# Reshaping a nanobody against an Aspergillus AA1-like domain

A histidine on one strand of the target stands out at this site, because all three of the starting nanobody's binding loops (CDRs) touch it. The target is an AA1-like domain-containing protein from Aspergillus, and the sequence may cover just one domain. Every structure here, and every verdict on whether binding rises, falls or holds, is computed rather than measured.

Target sequence: MHLSSVLAVALSAPSLTNAVLFHRNPNPALTWQVSNFTYHCSPGGCVYVFSIHGAETKNTPGFTADCLIPNSGKEEEYTQCDNEQVKAKVTPAADFIRNVKVEYSWLQGVTAEFHARGQINITLTDTYFTIPVTEVSGIA

Starting nanobody: QVQLVESGGGLVRTGGSLRLSCAASGSISKPAFTKWYRQAPGLQREWIATIFTPDFVYYASSVEGRFTGSRENEETVYLYLNNLEPEDTAVYYCEVVLLLERRSYWGQGTQVTVSS

The predicted pose of the binder on its target:
């Protein structure tokens, strides 16, 4: 099965800058693999530690990253992993359930910047899981 | 094996400052996190701070804004105690958590005494 990226470029409403926003929905088969997921909690918050790998596809470069992601229940921002192109956020969804969000960003050419995003809910006992990538956007 | 030594305690007047040190000896697997606790006579041990990374340090509300935790290097973490009050009088302990080993180590404690 040949998965072609057909960019459904939705040009933004008029921008006050020279940037052009576009958005495309990736194929649901694009996934990232998380391994060695573990955590530690203290009264002020938790930290989540994992490795993540994304295989290269036609439209998305491959990457690896090791992530150490804090969350006190008050953080609303992403934390960068050791790979600066990768950032993640882990938030409570239920008692032993966490929502894991990951964003991967890369440059295409000189000025185009792309962002791919995925998320999944996991249990705290999961040490391996895959994250479906559901959103790719860009700023040129 | 890891051995921890707290230091930097002492007698200080109200409004004074101290710097506590938690120094580890031996091999420390990463990631390692340092937690600070205190115990006043007749009270339960109270968590006061956790240093996950140099950029992410969490504090108990009783000390937030007055105490600052920082990592000096892989073996040593500091806790800066500012604006000390008599209610801060306690033995202060550090705990180092080795995440991948699912194990922690404790120091023997250092006494902080704040006089009126």
């Amino acid at each position: 099965m040949h998965l072609s990226s057909v960019l459904a470029v939705a040009l933004s409403a008029p921008s006050l800058t020279n940037a052009v926003l576009f958005h495309r929905n990736p194929n649901p088969a694009l996934t990232w693999q998380v391994s060695n997921f573990t955590y530690h909690c203290s009264p002020g918050g938790c930290v989540y530690v994992f490795s993540i790998h994304g295989a290269e596809t036609k439209n998305t470069p491959g990457f690896t990253a090791d992530c150490l992601i804090p969350n006190s229940g008050k953080e609303e921002e992403y934390t960068q992993c050791d790979n600066e192109q990768v950032k993640a956020k882990v938030t409570p969804a239920a008692d032993f359930i966490r929502n894991v969000k990951v964003e991967y960003s890369w440059l295409q050419g000189v000025t185009a910047e792309f962002h791919a995003r995925g998320q999944i809910n996991i249990t705290l006992t999961d040490t391996y899981f895959t994250i479906p990538v559901t959103e790719v956007s860009g700023i040129a | 094996q890891v051995q921890l030594v707290e230091s930097g305690g002492g007698l200080v007047r109200t409004g004074g400052s101290l710097r506590l040190s938690c120094a580890a000896s031996g091999s420390i697997s990463k990631p390692a996190f340092t937690k600070w606790y205190r115990q006043a006579p007749g009270l339960q041990r109270e968590w006061i701070a956790t240093i996950f990374t140099p950029d992410f340090v969490y504090y108990a509300s009783s000390v937030e804004g007055r105490f600052t935790g920082s990592r000096e290097n892989e073996e040593t973490v500091y806790l800066y105690l500012n604006n000390l009050e008599p209610e801060d009088t306690a033995v202060y302990y550090c705990e180092v958590v080795l995440l991948l080993e699912r194990r922690s180590y404790w120091g023997q404690g250092t006494q902080v005494t704040v006089s009126s």

Numbering runs sequentially along each chain and follows no antibody scheme. The histidine is target His40. Its strand continues through Ser42, turns at Pro43 and Gly44, and returns through Gly45 to Val49, while the stretch from Leu68 to Ser72 extends the site. All replacements are in the binder.

## p.Lys35Asn

What happens when Lys35 in CDR1, which hydrogen-bonds to target His40, becomes asparagine? The replacement is predicted to be harmless but no real gain, so the starting design stays.

Asn35 only grazes target His40 and Ser42, and binder Phe52 loses touch with His40. The lysine's hydrogen bond appears dispensable.

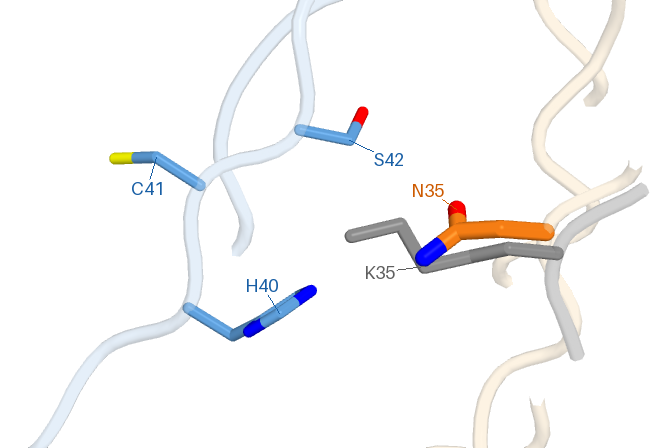
The p.Lys35Asn replacement near target His40, Cys41 and Ser42, with the old side chain gray, the new one orange and target residues blue. The close-ups each come from a single predicted structure, whose polar contacts are dashed; the text counts only contacts that most of the models share.

## p.Thr50Gln/p.Phe56Leu

In CDR2, Thr50 nestles against target Ser42 and hydrogen-bonds to it, while Phe56 rests on target Pro70. How do glutamine and leucine compare? This mutant is a poorer predicted binder than the start.

Gln50 keeps the bond without the close fit, and Leu56 still meets Pro70. Binder Phe52 loses target His40 and Gly45, and binder Thr53 loses target Leu68. CDR2 seems to sit less snugly, though either replacement could be responsible.

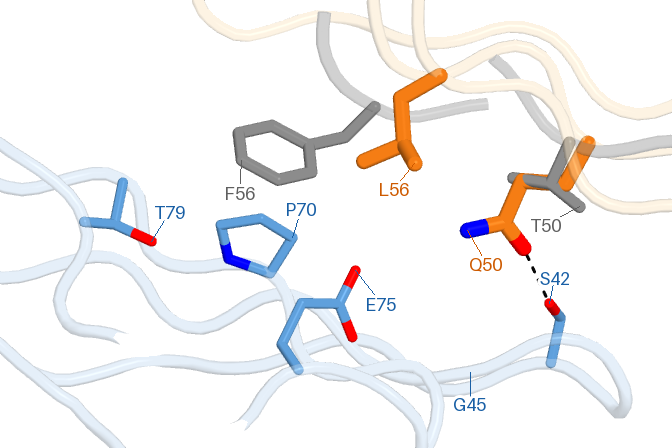
The p.Thr50Gln/p.Phe56Leu pair with target Ser42, Gly45 and Pro70.

## p.Leu99Ile

Leu99 in CDR3 lies across target Thr38, Tyr39, His40 and Val49. Does switching to its isomer matter? It does: the mutant scores below the starting design.

Ile99 touches the same residues, while target Leu68 trades binder Thr53 for Pro31. Branching nearer the backbone may suit the loop less well, but the contacts offer no clear explanation.

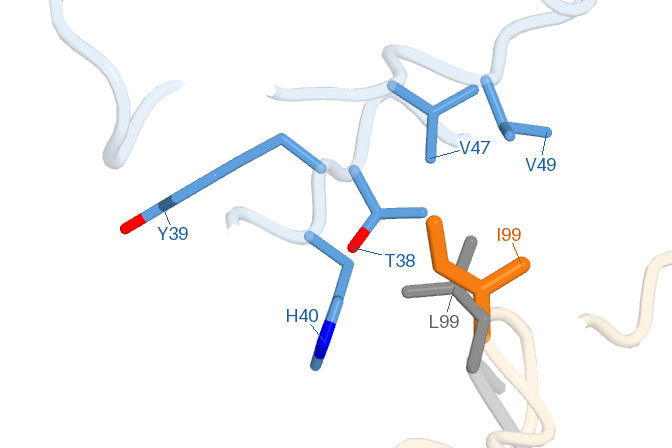
The p.Leu99Ile replacement beside target Thr38, Tyr39, His40 and Val49.

## p.Thr50Leu

What if Thr50, the hydrogen-bonding partner of target Ser42, becomes leucine? This is predicted to be very harmful.

The mutant cannot be placed reliably on the target. Leucine is bulkier and its side chain cannot hydrogen-bond, so it probably crowds the serine while leaving its hydroxyl unpaired.

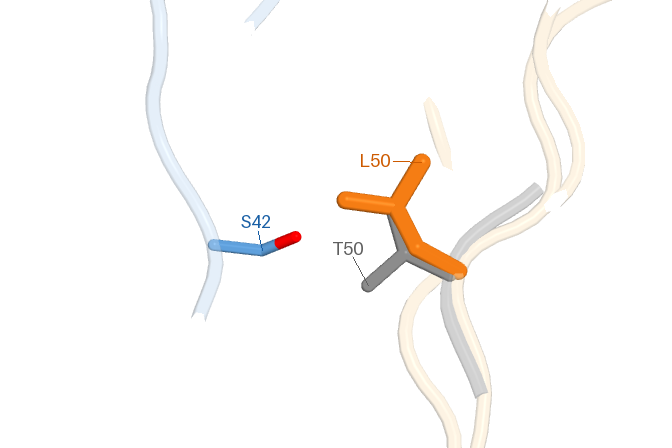
The p.Thr50Leu mutant laid onto the earlier design's pose at target Ser42.

## p.Tyr58His

Tyr58 in CDR2 covers target Gly44, Gly45 and Ser72 and hydrogen-bonds to the backbone of Asn71. How does histidine fare in its place? It scores far below the start.

No trustworthy pose emerges. Perhaps the shorter ring cannot reach Asn71, yet is too rigid and bulky to find another partner.

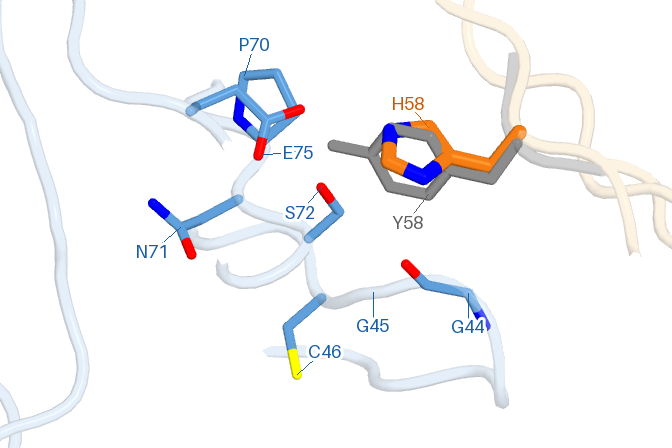
The p.Tyr58His mutant laid onto the earlier design's pose, near target Gly44, Gly45, Asn71 and Ser72.

## p.Pro31Asn/p.Tyr58His

Pro31 in CDR1 touches target Val49. What follows when it becomes asparagine while histidine replaces Tyr58 over the target's glycines? The result is a much poorer predicted binder than the start.

Its placement is again uncertain. His58 alone has a similar effect, so little can be learned about Asn31.

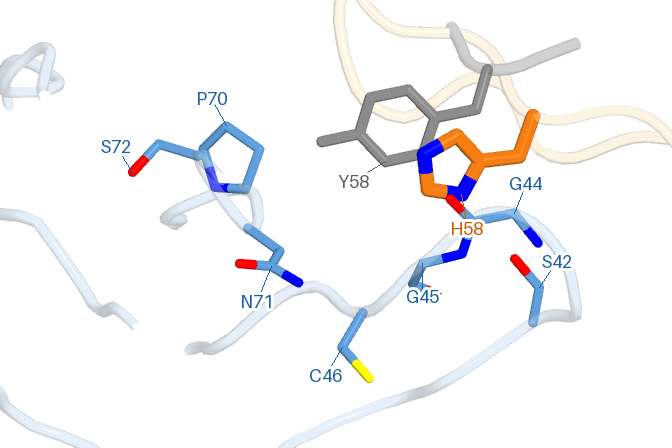
The p.Tyr58His replacement with target Gly44, Gly45, Asn71 and Ser72.

## p.Tyr58His/p.Leu99Met

Suppose histidine replaces Tyr58 beside target Asn71, and flexible methionine replaces Leu99 against target Thr38 to His40 and Val49. How does that combination do? It is predicted to be strongly harmful.

There is no dependable complex to inspect. Methionine evidently does not compensate for His58, and its own effect remains unknown.

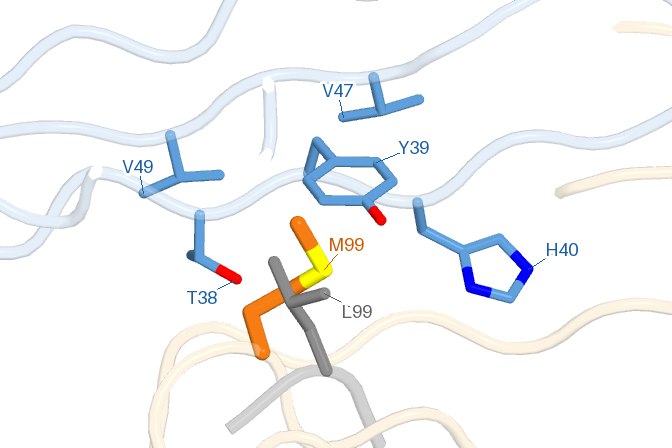
The p.Leu99Met replacement near target Thr38, Tyr39, His40 and Val49.

## p.Tyr58Asn

What does asparagine do in place of Tyr58, which spans target Gly44, Gly45, Asn71 and Ser72? The mutant scores about level with the start and is not carried forward.

Asn58 sits against target Gly44 and hydrogen-bonds to its backbone. Binder Phe56 gains target Val47 and Ser72, while binder Thr53 loses target Leu68. The new contacts plausibly make up for the missing ring.

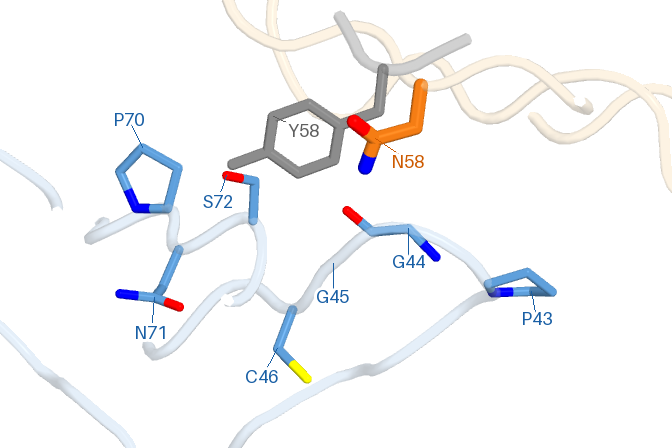
The p.Tyr58Asn replacement beside target Pro43, Gly44, Gly45 and Asn71.

## p.Tyr58Thr

And if Tyr58, with its cover of the target glycines and its bond to Asn71, gives way to threonine? The replacement is predicted to be helpful, and this mutant becomes the best design so far.

Thr58 hydrogen-bonds to the backbone of target Pro43 and touches Gly44. Binder Phe56 gains target Gly45, Val47 and Ser72. Like asparagine, threonine seems to engage the turn's exposed backbone while leaving room for Phe56, and its compact shape may fit better.

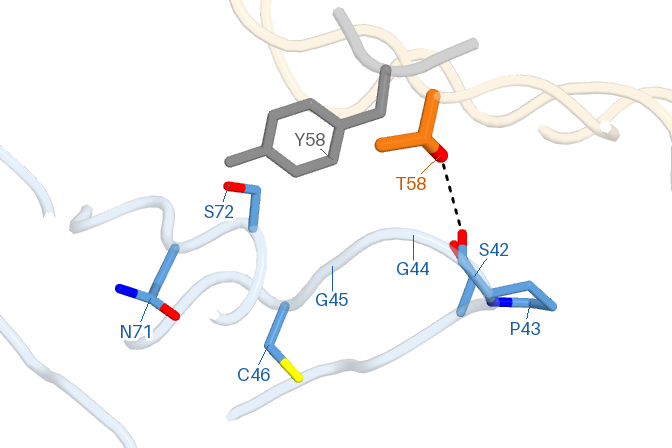
The p.Tyr58Thr replacement at target Pro43, Gly44 and Gly45.

## p.Phe52Leu

With Thr58 in place, Phe52 in CDR2 lies against target His40, Gly45 and Val47. What comes of making it leucine? The mutant scores far below the best design so far.

Leu52 touches target Val47 and Leu68. Although binder Trp47 gains target Gly44, binder Thr50 loses its close fit to target Ser42, Phe56 leaves target Gly45, and Thr58 loses its backbone bond. The broad, flat ring probably helps seat its neighbours.

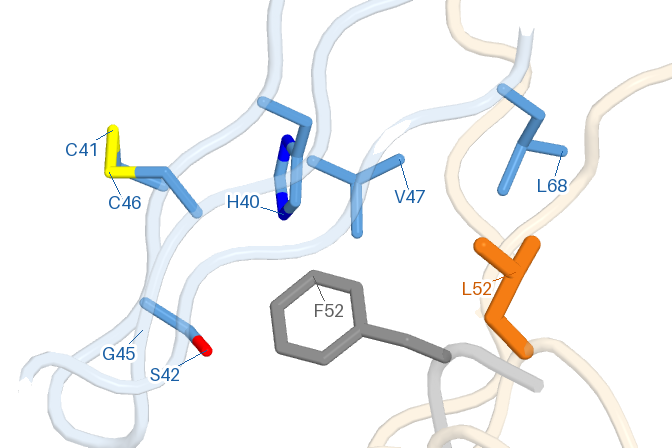
The p.Phe52Leu replacement among target His40, Gly45, Val47 and Leu68.

## p.Ala32Ser/p.Phe33Tyr

In CDR1, Ala32 has no lasting target contact, whereas Phe33 meets target His40 and Val47. What does adding a hydroxyl to each do? It yields a much poorer predicted binder.

No convincing pose is found. Burying an unpaired hydroxyl could be costly, but the two replacements cannot be judged separately.

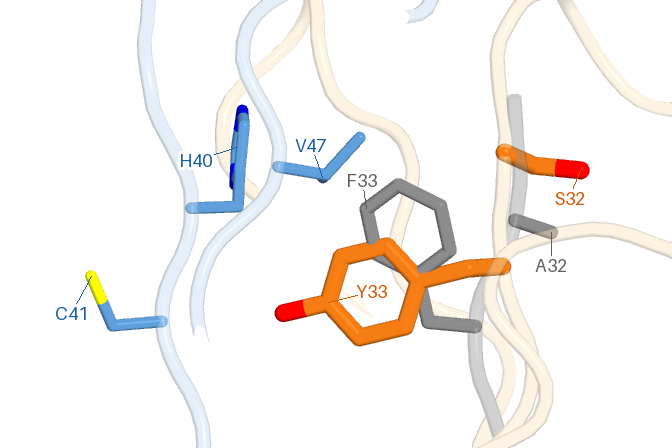
The p.Ala32Ser/p.Phe33Tyr pair near target His40, Cys41 and Val47.

## p.Lys35Ser/p.Leu100Arg

Lys35 hydrogen-bonds to target His40, and Leu100 in CDR3 just brushes target Thr38. How do serine and arginine perform there? This mutant scores above the best design so far, and both replacements are carried forward with Thr58.

Ser35 only skims target Ser42, Arg100 hydrogen-bonds to the backbone of target Asn36, and the nanobody shifts. Binder Ala32 now meets target His40, while Phe33 exchanges target Val47 for Cys41 and Ser42. Binder Phe52 and Phe56 let go of target His40 and Gly45, respectively. A smaller residue at 35 may permit the shift while arginine anchors it, but neither can be credited alone.

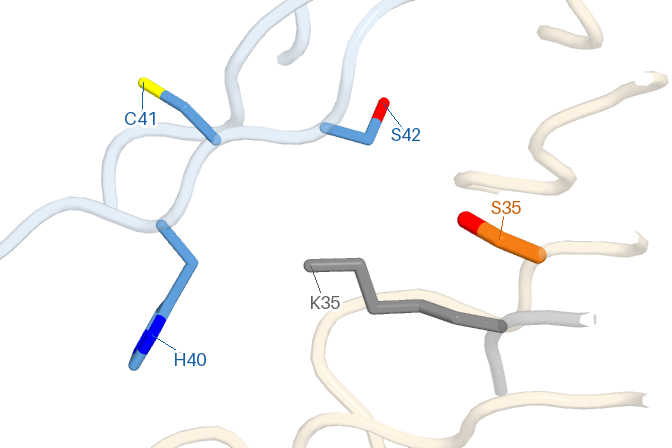
The p.Lys35Ser replacement beside target His40, Cys41 and Ser42.

## p.Phe56Gly/p.Arg100Phe

Phe56 now contacts target Pro70, Asn71, Ser72 and Glu76, and Arg100 holds the backbone of target Asn36. What if they become glycine and phenylalanine? The pair is predicted to be harmful.

Gly56 makes no persistent contact, Phe100 merely grazes target Val49, and binder Phe52 loses target Gly44 and Cys46. Losing the ring at 56, the bond at 100, or both could explain the decline.

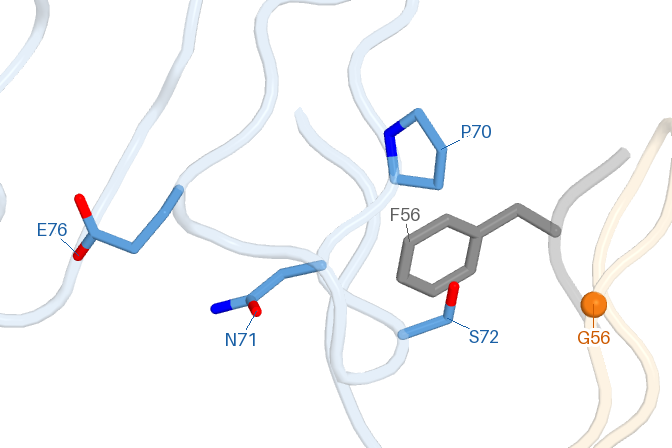
The p.Phe56Gly replacement facing target Pro70, Asn71, Ser72 and Glu76.

## p.Phe52His

In the shifted pose, Phe52 covers target Gly44 through Val47, plus Pro70. How does histidine's ring compare? It makes a far poorer predicted binder.

His52 retains only Val47. Binder Ala32 loses target His40, Phe56 loses target Asn71, and Thr58 loses its backbone bond, which in this pose goes to target Gly44. Taken with the leucine result, this suggests that the patch needs a ring both broad and nonpolar.

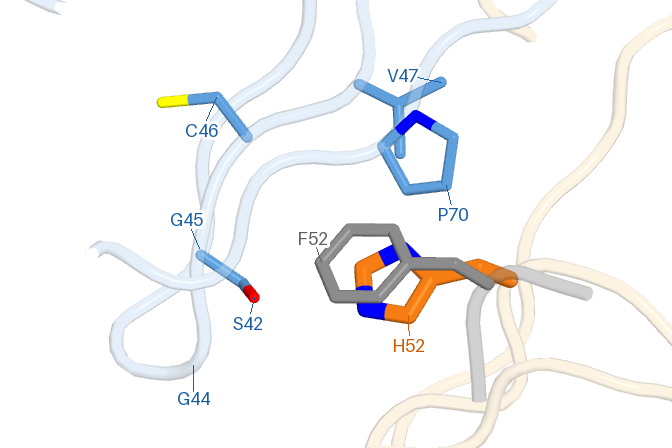
The p.Phe52His replacement over target Gly44, Gly45, Cys46, Val47 and Pro70.

## p.Phe52Tyr/p.Leu99Asn

Phe52 covers that same patch, while Leu99 now touches target Val49 and Leu68 and bonds through its own backbone to His40. What do tyrosine and asparagine bring? The mutant scores far below the best design so far.

Tyr52 contacts target His40, Ser42 and Val47, with hydrogen bonds to His40, Ser42 and the backbones of Ser42 and Gly45. Asn99 bonds to target Thr38, and binder Thr58 loses its bond to target Gly44. Polar groups must shed water to pair up, so the new bonds may not repay the lost nonpolar contact. Either replacement could be the cause.

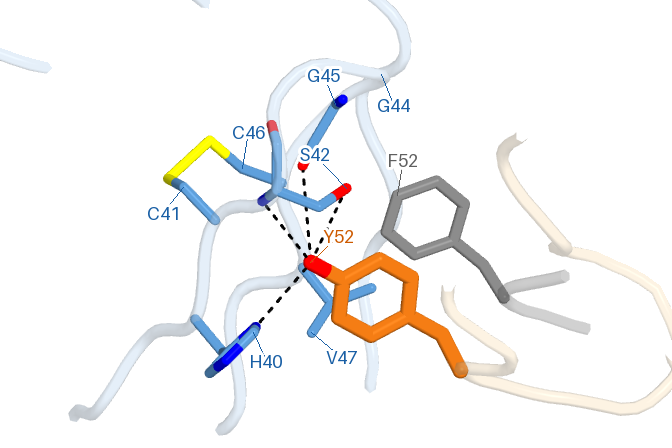
The p.Phe52Tyr replacement with target His40, Ser42, Gly45 and Val47.

## p.Ser35Lys/p.Phe56His

Ser35 lightly touches target Ser42, and Phe56 lies along target Pro70 to Ser72 and Glu76. What happens when lysine returns at 35 and histidine enters at 56? The combination is predicted to be harmful and is dropped.

Lys35 regains its bond to target His40, while His56 touches target Pro70 and Glu75, hydrogen-bonding to the latter. Binder Ala32 leaves His40, and Pro31, Phe33 and Leu99 return to target Val49, Val47 and Thr38, respectively. Lysine may be undoing the shift, though its effect cannot be separated from that of His56.

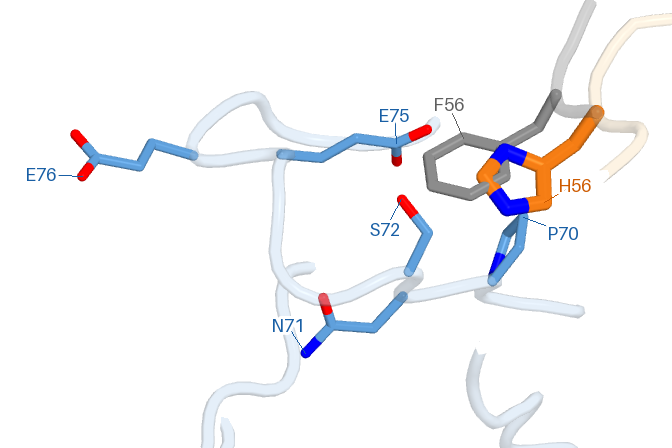
The p.Phe56His replacement near target Pro70, Ser72, Glu75 and Glu76.

## The final design: p.Lys35Ser/p.Tyr58Thr/p.Leu100Arg

The best design overall is a far better predicted binder than the start, and its interface is modelled with confidence.

Final sequence: QVQLVESGGGLVRTGGSLRLSCAASGSISKPAFTSWYRQAPGLQREWIATIFTPDFVTYASSVEGRFTGSRENEETVYLYLNNLEPEDTAVYYCEVVLLRERRSYWGQGTQVTVSS

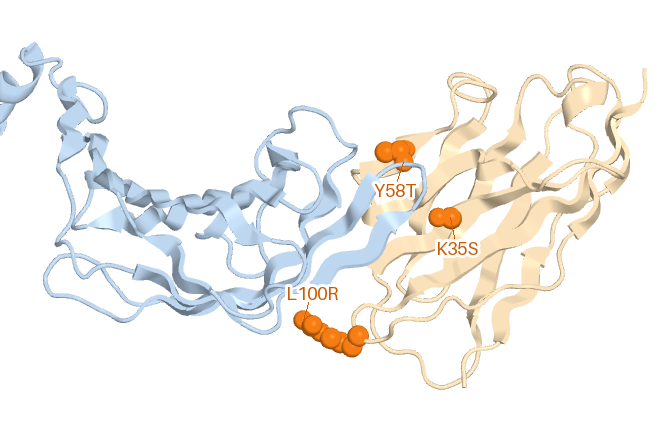
The whole final complex, with the target pale blue, the binder pale orange and the side chains that differ from the start as orange spheres.

## What this target wants

The predictions favor phenylalanine at binder position 52, over target Gly44 to Val47, and at 56, along target Pro70 to Ser72. Around the target's turn they favor small polar side chains: binder Thr50 bonds to Ser42 and binder Thr58 to the Gly44 backbone, while framework Trp47 covers Pro43 and Gly44.

Binder Ala32, Phe33 and Val97 give target His40 nonpolar surroundings, and binder Leu99 adds a backbone bond to it while reaching target Val49 and Leu68. Small Ser35 and long Arg100, which reaches the backbone of target Asn36, are favored as a pair.

The predictions argue against leucine at binder position 50, leucine or histidine at 52, histidine at 58 and isoleucine at 99. Tyrosine at 33 or 52 and replacements of Phe56 also look unfavorable, though they appear only in combinations. Overall, the favored design keeps its nonpolar contacts intact and directs added hydrogen bonds to the target's exposed backbone.